# Editing a minibinder against GAR1

The target was the H/ACA ribonucleoprotein complex subunit GAR1 from Halobacteriales. All structures and binding effects described here were computed, and none was measured.

Target sequence: MKRAGDVVRSAQGLAIVRCPDDDHPDIGAEVVDERLTDVGRVVDVFGPVSKPYLAVTPDDATPAELLGAKLYVR

Starting design, 81 residues: SLEDLLERIREKVRRRGVELEVNVFTFQIEGGPEEEIKRRVRELLRELVGEDFEINLELFEEPEEEGPLGFILIKLIRRRR

The binder laid three strands and a helix against a face of the target built mostly from strands. Its helix residues K12 and R16 formed salt bridges with target D44. On the first strand, T26 hydrogen-bonded to that same aspartate, while V24 rested on target L14 and V43. Binder F60 and F71 met target F46, and binder E58, L73 and K75 gathered around target Q12. Binder residues 62 to 64 reached target V8, R9, R18 and Y53.

Each step edited the parent sequence, meaning the best binder design up to that point.

## Step 1: R16->K and V24->I

With R16->K and V24->I, predicted binding suffered. K16 kept the arginine's contacts with target I27 and D44 and added a hydrogen bond to the backbone of target V43. The larger I24 held target V43 but lost L14, and binder E58 lost its salt bridge to target R9. Neither edit could be blamed separately, and both were dropped.

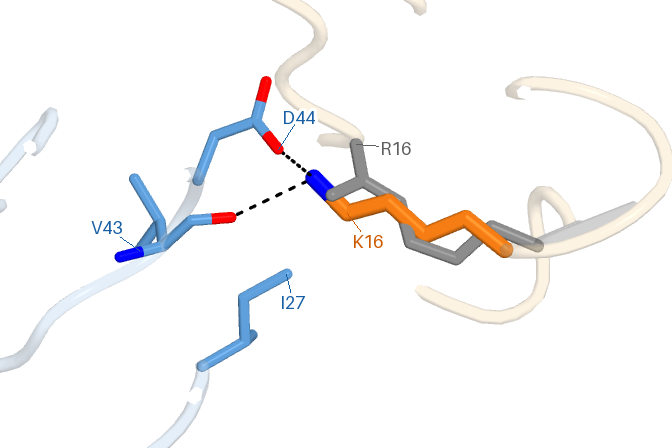
R16->K is shown with the old side chain in gray, the new one in orange, and target I27, V43 and D44 in blue. These views use one predicted model apiece and draw its polar contacts as dashes; only those that persist from model to model count as bonds in the text.

## Step 2: P33->D and E65->N

Evaluated P33->D with E65->N. Verdict: a predicted gain. Both positions lay in loops. Residue 33 had no stable contact with the target before or after, and residue 65 gave up only a glancing approach to target R18. The contacts did not explain the gain. Both edits entered the parent sequence.

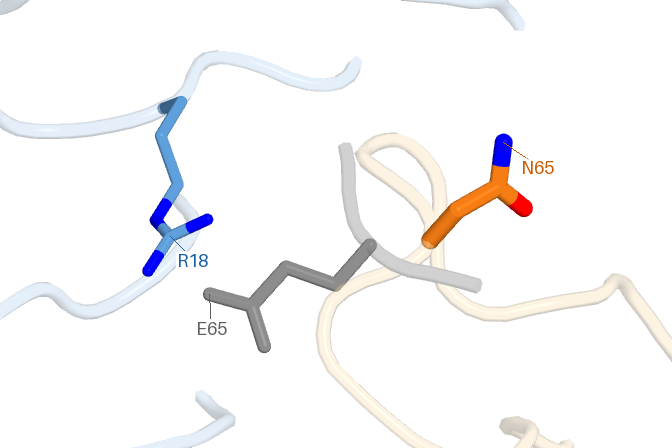
E65->N is shown near target R18.

## Step 3: F25->N and F71->L

As long as it carried F25->N and F71->L, the binder was expected to fall far below the parent sequence. On the third strand, F71 had spanned target F46, G47 and Y53, whereas leucine reached only F46. Position 25 merely grazed target D44 in either form. Losing the broad aromatic ring seemed the likelier cause, and the pair was discarded.

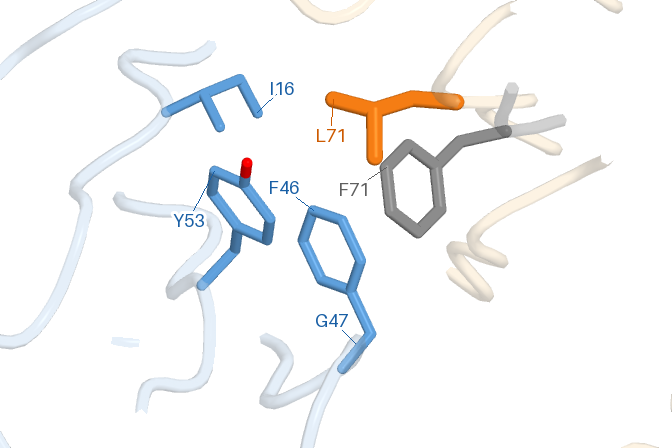
F71->L is shown with target I16, F46, G47 and Y53.

## Step 4: F60->E and L73->F

Annotation for F60->E with L73->F: predicted to be strongly affinity-reducing. On the second strand, E60 made a salt bridge to target R9 but lost target F46, and binder E58 lost its own bridge to that arginine. F73 spread onto target A11 and I16. A charge in a hydrophobic patch, crowding by the new ring, or both may have been responsible. Neither edit was kept.

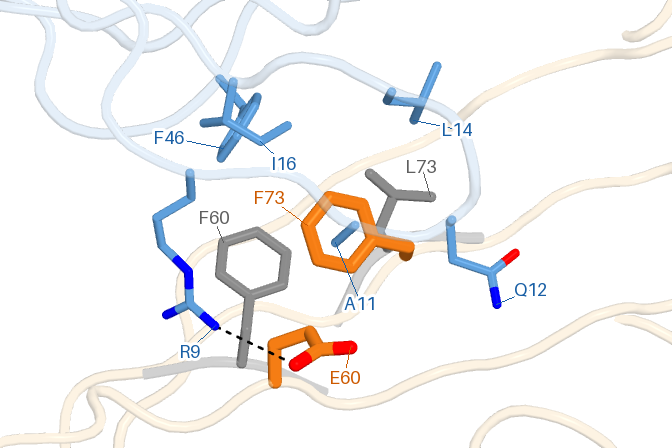
L73->F and F60->E are shown among target R9, A11, Q12, L14, I16 and F46.

## Step 5: V24->Q and F25->N

In the case of V24->Q and F25->N, modelled binding suffered badly. V24 had sat against target L14, V43 and D44, a largely nonpolar spot that might suit an amide poorly. The variant could not be placed reliably on the target, so its new contacts were unknown. The parent sequence stood.

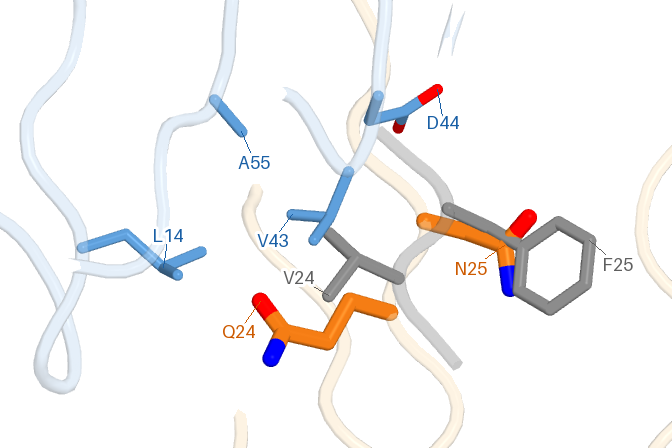
V24->Q and F25->N are shown with target L14, V43, D44 and A55.

## Step 6: T26->K and E64->L

Assessed T26->K with E64->L. Verdict: a large predicted loss. T26 had made two hydrogen bonds to target D44 and touched target F46, while E64 had paired with target R18. Lysine plausibly could not copy the threonine's short-range geometry, and leucine cannot form a salt bridge. No dependable binding arrangement emerged to test either idea, and both edits were dropped.

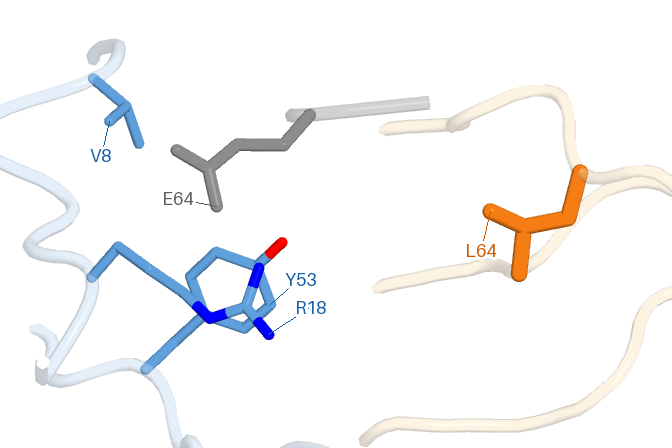
E64->L is shown near target V8, R18 and Y53, with the variant overlaid on the earlier design's pose.

## Step 7: R16->M

With R16->M included, the binder was predicted to underperform the parent sequence by a wide margin. Arginine had leaned on target I27 and formed a salt bridge with target D44, and methionine sustained neither contact. This single edit suggested that a long, flexible side chain was not enough without the positive charge. R16 stayed.

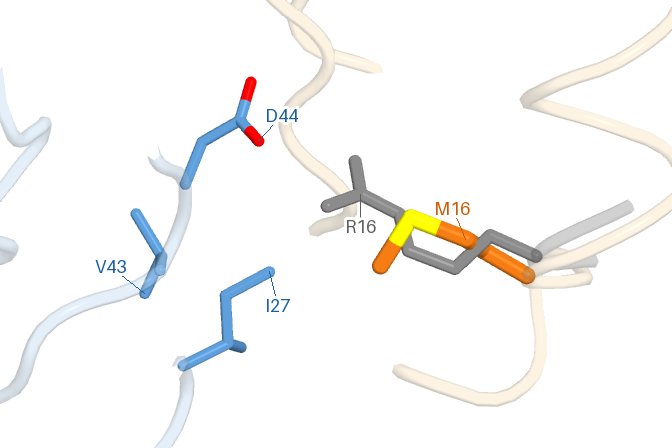
R16->M is shown beside target I27, V43 and D44.

## Step 8: F25->N and L57->Y

Annotation for F25->N with L57->Y: about affinity-neutral in the prediction. Before and after, position 25 only brushed target D44 and position 57 only brushed target Q12. The parent sequence was retained. Tolerance of N25 here pointed to F71->L and V24->Q as the likelier sources of the losses in steps 3 and 5.

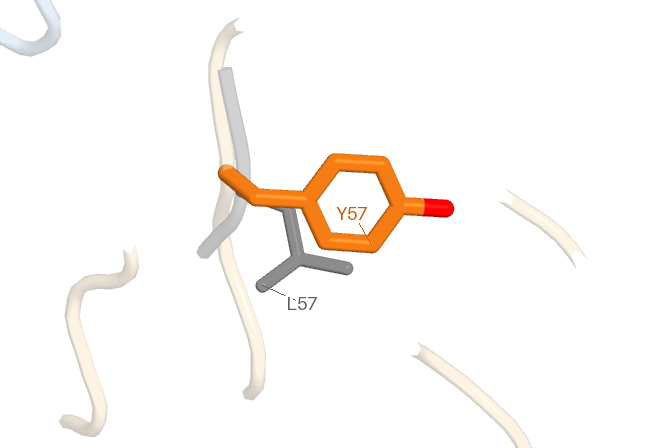
L57->Y is shown with no target residue close enough to draw.

## Step 9: V24->W and L73->F

As for V24->W with L73->F, computed binding suffered severely. W24 kept target L14 and V43 and hydrogen-bonded to the backbone of target Q12, while F73 traded target L14 for A11 and I16. Meanwhile, binder F60 came off target F46, and binder E58 lost target R9 and A11. The two bulky residues may have displaced their neighbours. Both were rejected.

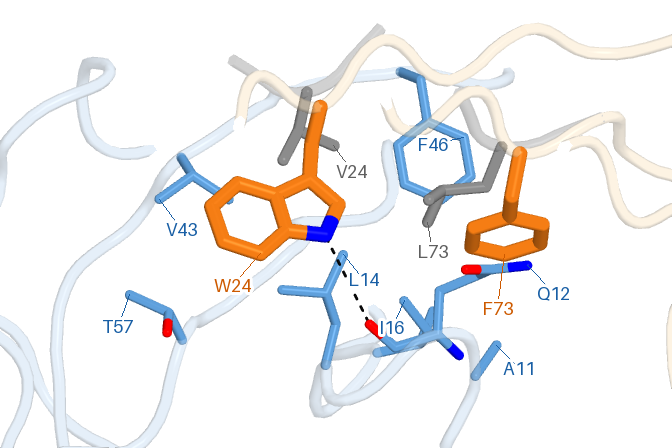
V24->W and L73->F are shown among target residues including A11, Q12, L14, I16 and V43.

## Step 10: R16->H and T26->R

Evaluated R16->H with T26->R. Verdict: a large computed loss. Both original residues had gripped target D44. Histidine is shorter than arginine and mostly uncharged, and arginine is far bulkier than threonine, so the grip may have failed at both points. The variant's placement was too uncertain to confirm this, and it was set aside.

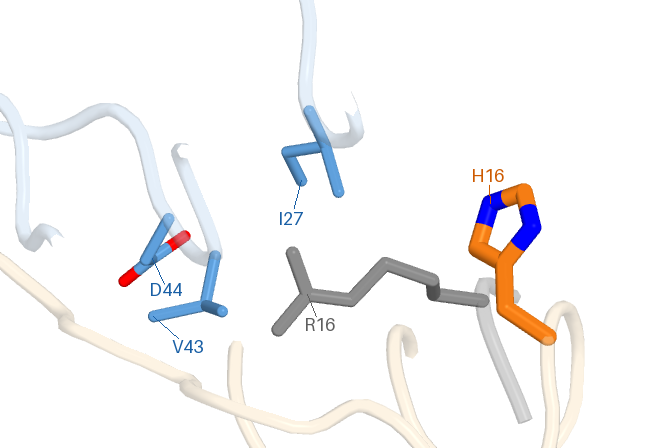
R16->H is shown with target I27, V43 and D44, with the variant superimposed on the earlier design's pose.

## Step 11: E62->I

As long as it carried E62->I, the binder was expected to outbind the parent sequence. On the second strand, E62 had touched and hydrogen-bonded to target Y53 alone. Isoleucine lay against target V8, R9 and Y53, taking over contacts from binder P63, and its branched hydrocarbon probably suited that surface better. Binder E64 now supplied a hydrogen bond to target Y53, and binder L57 gained a backbone hydrogen bond to target Q12. The edit joined the parent sequence.

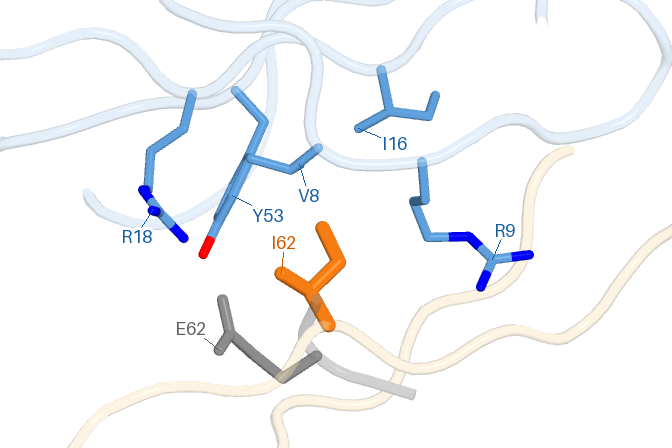
E62->I is shown with target V8, R9, I16, R18 and Y53.

## Step 12: E7->R and F27->Q

Annotation for E7->R with F27->Q: predicted to be affinity-reducing. Neither position, on the helix and first strand respectively, held a lasting target contact in either form. Binder K12 nevertheless lost its salt bridge to target D44, perhaps through a shift within the binder. The edits were not kept.

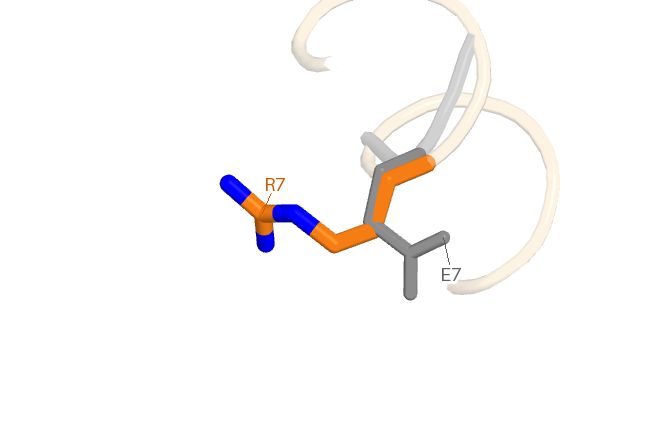
E7->R is shown with no target residue near enough to draw.

## Step 13: N65->E

On reverting the loop with N65->E, predicted binding was essentially unaffected. Neither residue engaged the target steadily. This suggested that P33->D had supplied the gain in step 2, although the background now included I62. N65 remained in the parent sequence.

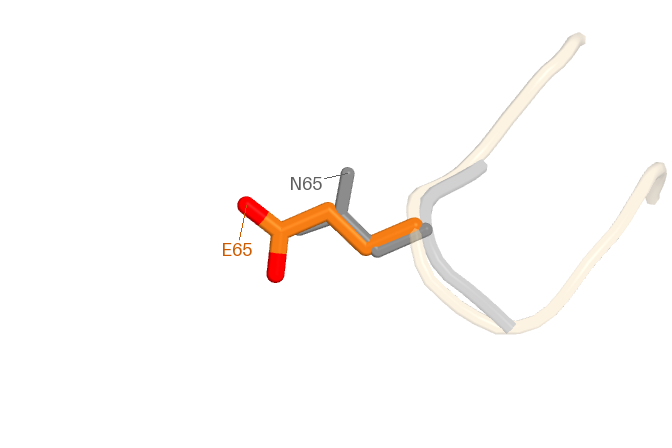
N65->E is shown without target residues, none being close enough.

## Step 14: I62->V and L73->F

Assessed I62->V with L73->F. Verdict: a large predicted loss. V62 still met target V8, R9 and Y53, and F73 still met target Q12 and L14. Nearby, binder L57, E58 and K75 lost contacts with target Q12, A11 and L14, respectively. All three variants containing F73 had fared far worse, which hinted at crowding without isolating it. Both edits were dropped.

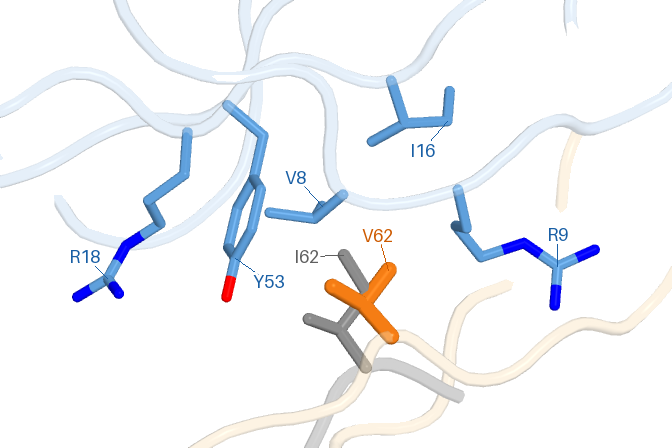
I62->V is shown beside target V8, R9, I16, R18 and Y53.

## Step 15: L20->K

With L20->K included, the binder was predicted to track the parent sequence closely. This loop position made no persistent target contact with either side chain. Binder L57 lost its hydrogen bond to target Q12 and binder K75 left target L14, so those two losses alone probably did not explain step 14. The edit was not carried forward.

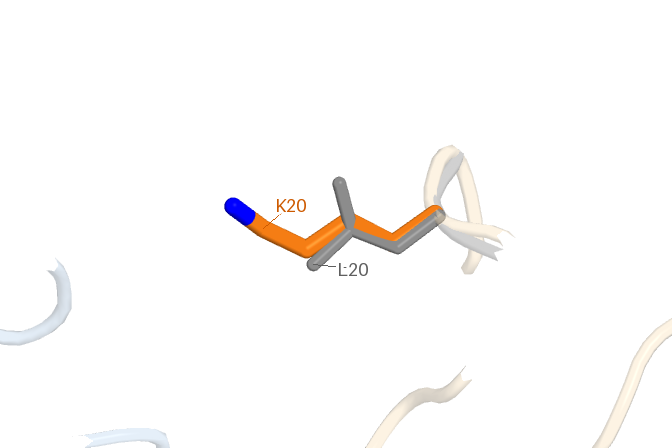
L20->K is shown with no target residue within drawing range.

## Step 16: R16->W and V24->N

Annotation for R16->W with V24->N: strongly affinity-reducing, as modelled. Tryptophan lost the arginine's hold on target I27 and D44. N24 stayed against target L14 and V43, but placed a polar amide on hydrocarbon side chains. Either change could have contributed, and neither was kept.

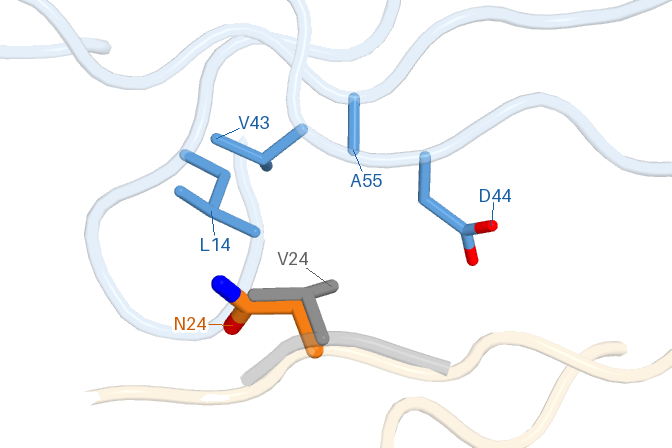
V24->N is shown with target L14, V43, D44 and A55.

## Step 17: R16->F

With R16->F, predicted binding suffered. Although hydrophobic, phenylalanine did not settle on target I27, and it could not form the salt bridge to target D44. As with methionine, a nonpolar side chain seemed unable to replace the arginine's charged tip. The parent sequence was unchanged.

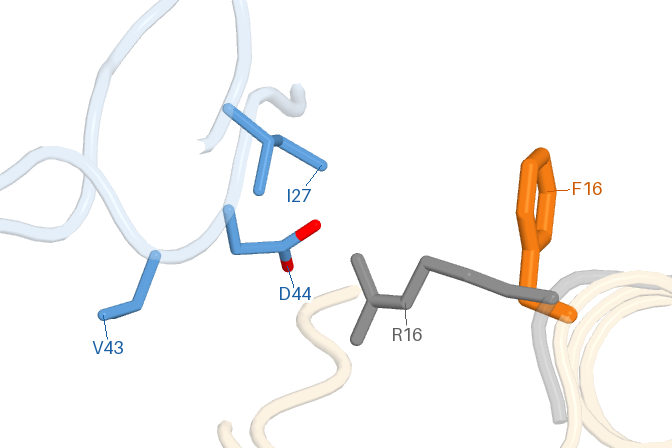
R16->F is shown near target I27, V43 and D44.

## Step 18: T26->L and I62->V

Evaluated T26->L with I62->V. Verdict: a predicted loss. L26 preserved the backbone hydrogen bond to target D44 and the contact with target F46, but lacked the hydroxyl for the second hydrogen bond. V62 met the same partners as isoleucine with one carbon fewer. The two effects could not be separated, and both edits were dropped. The milder loss than in step 14 added to the suspicion of F73.

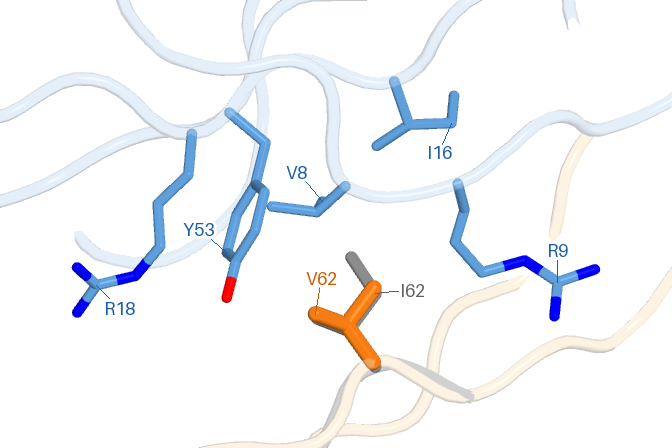
I62->V is shown among target V8, R9, I16, R18 and Y53.

## The final design

The best design came from step 11 and carried P33->D, E62->I and E65->N. It was predicted to bind far better than the starting design, and its interface was modelled with confidence.

Final sequence: SLEDLLERIREKVRRRGVELEVNVFTFQIEGGDEEEIKRRVRELLRELVGEDFEINLELFEIPENEGPLGFILIKLIRRRR

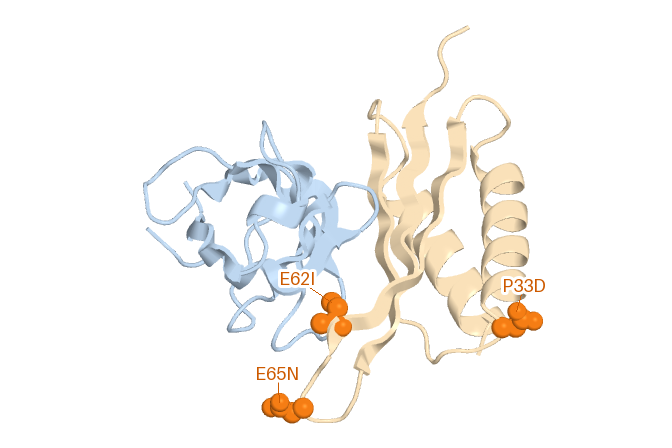
The whole final complex is shown with the target in pale blue, the binder in pale orange, and side chains that differ from the start as orange spheres.

## What the predictions favored

Around target D44, the predictions favored positive charges at binder positions 12 and 16 and a small hydrogen-bonding threonine at 26. The evidence was clearest for R16, where two nonpolar replacements each lowered predicted binding on their own.

Across the hydrophobic centre, they favored compact aliphatic residues, V24 and L73, against target L14, and aromatic rings, F60 and F71, against target F46. These preferences were less certain because they came from paired edits. A single edit supported isoleucine over glutamate at 62, against target V8, R9 and Y53. On either side, the best design kept acidic E58 and E64 opposite target R9 and R18. Away from the interface, D33 probably helped, for reasons the contacts did not reveal.

The changes to avoid, by these predictions, were removing the charge at 16, putting polar or larger residues at 24, lengthening 26, giving up the rings at 60 or 71, and adding one at 73. Several such variants gained local contacts and still had weaker predicted binding overall.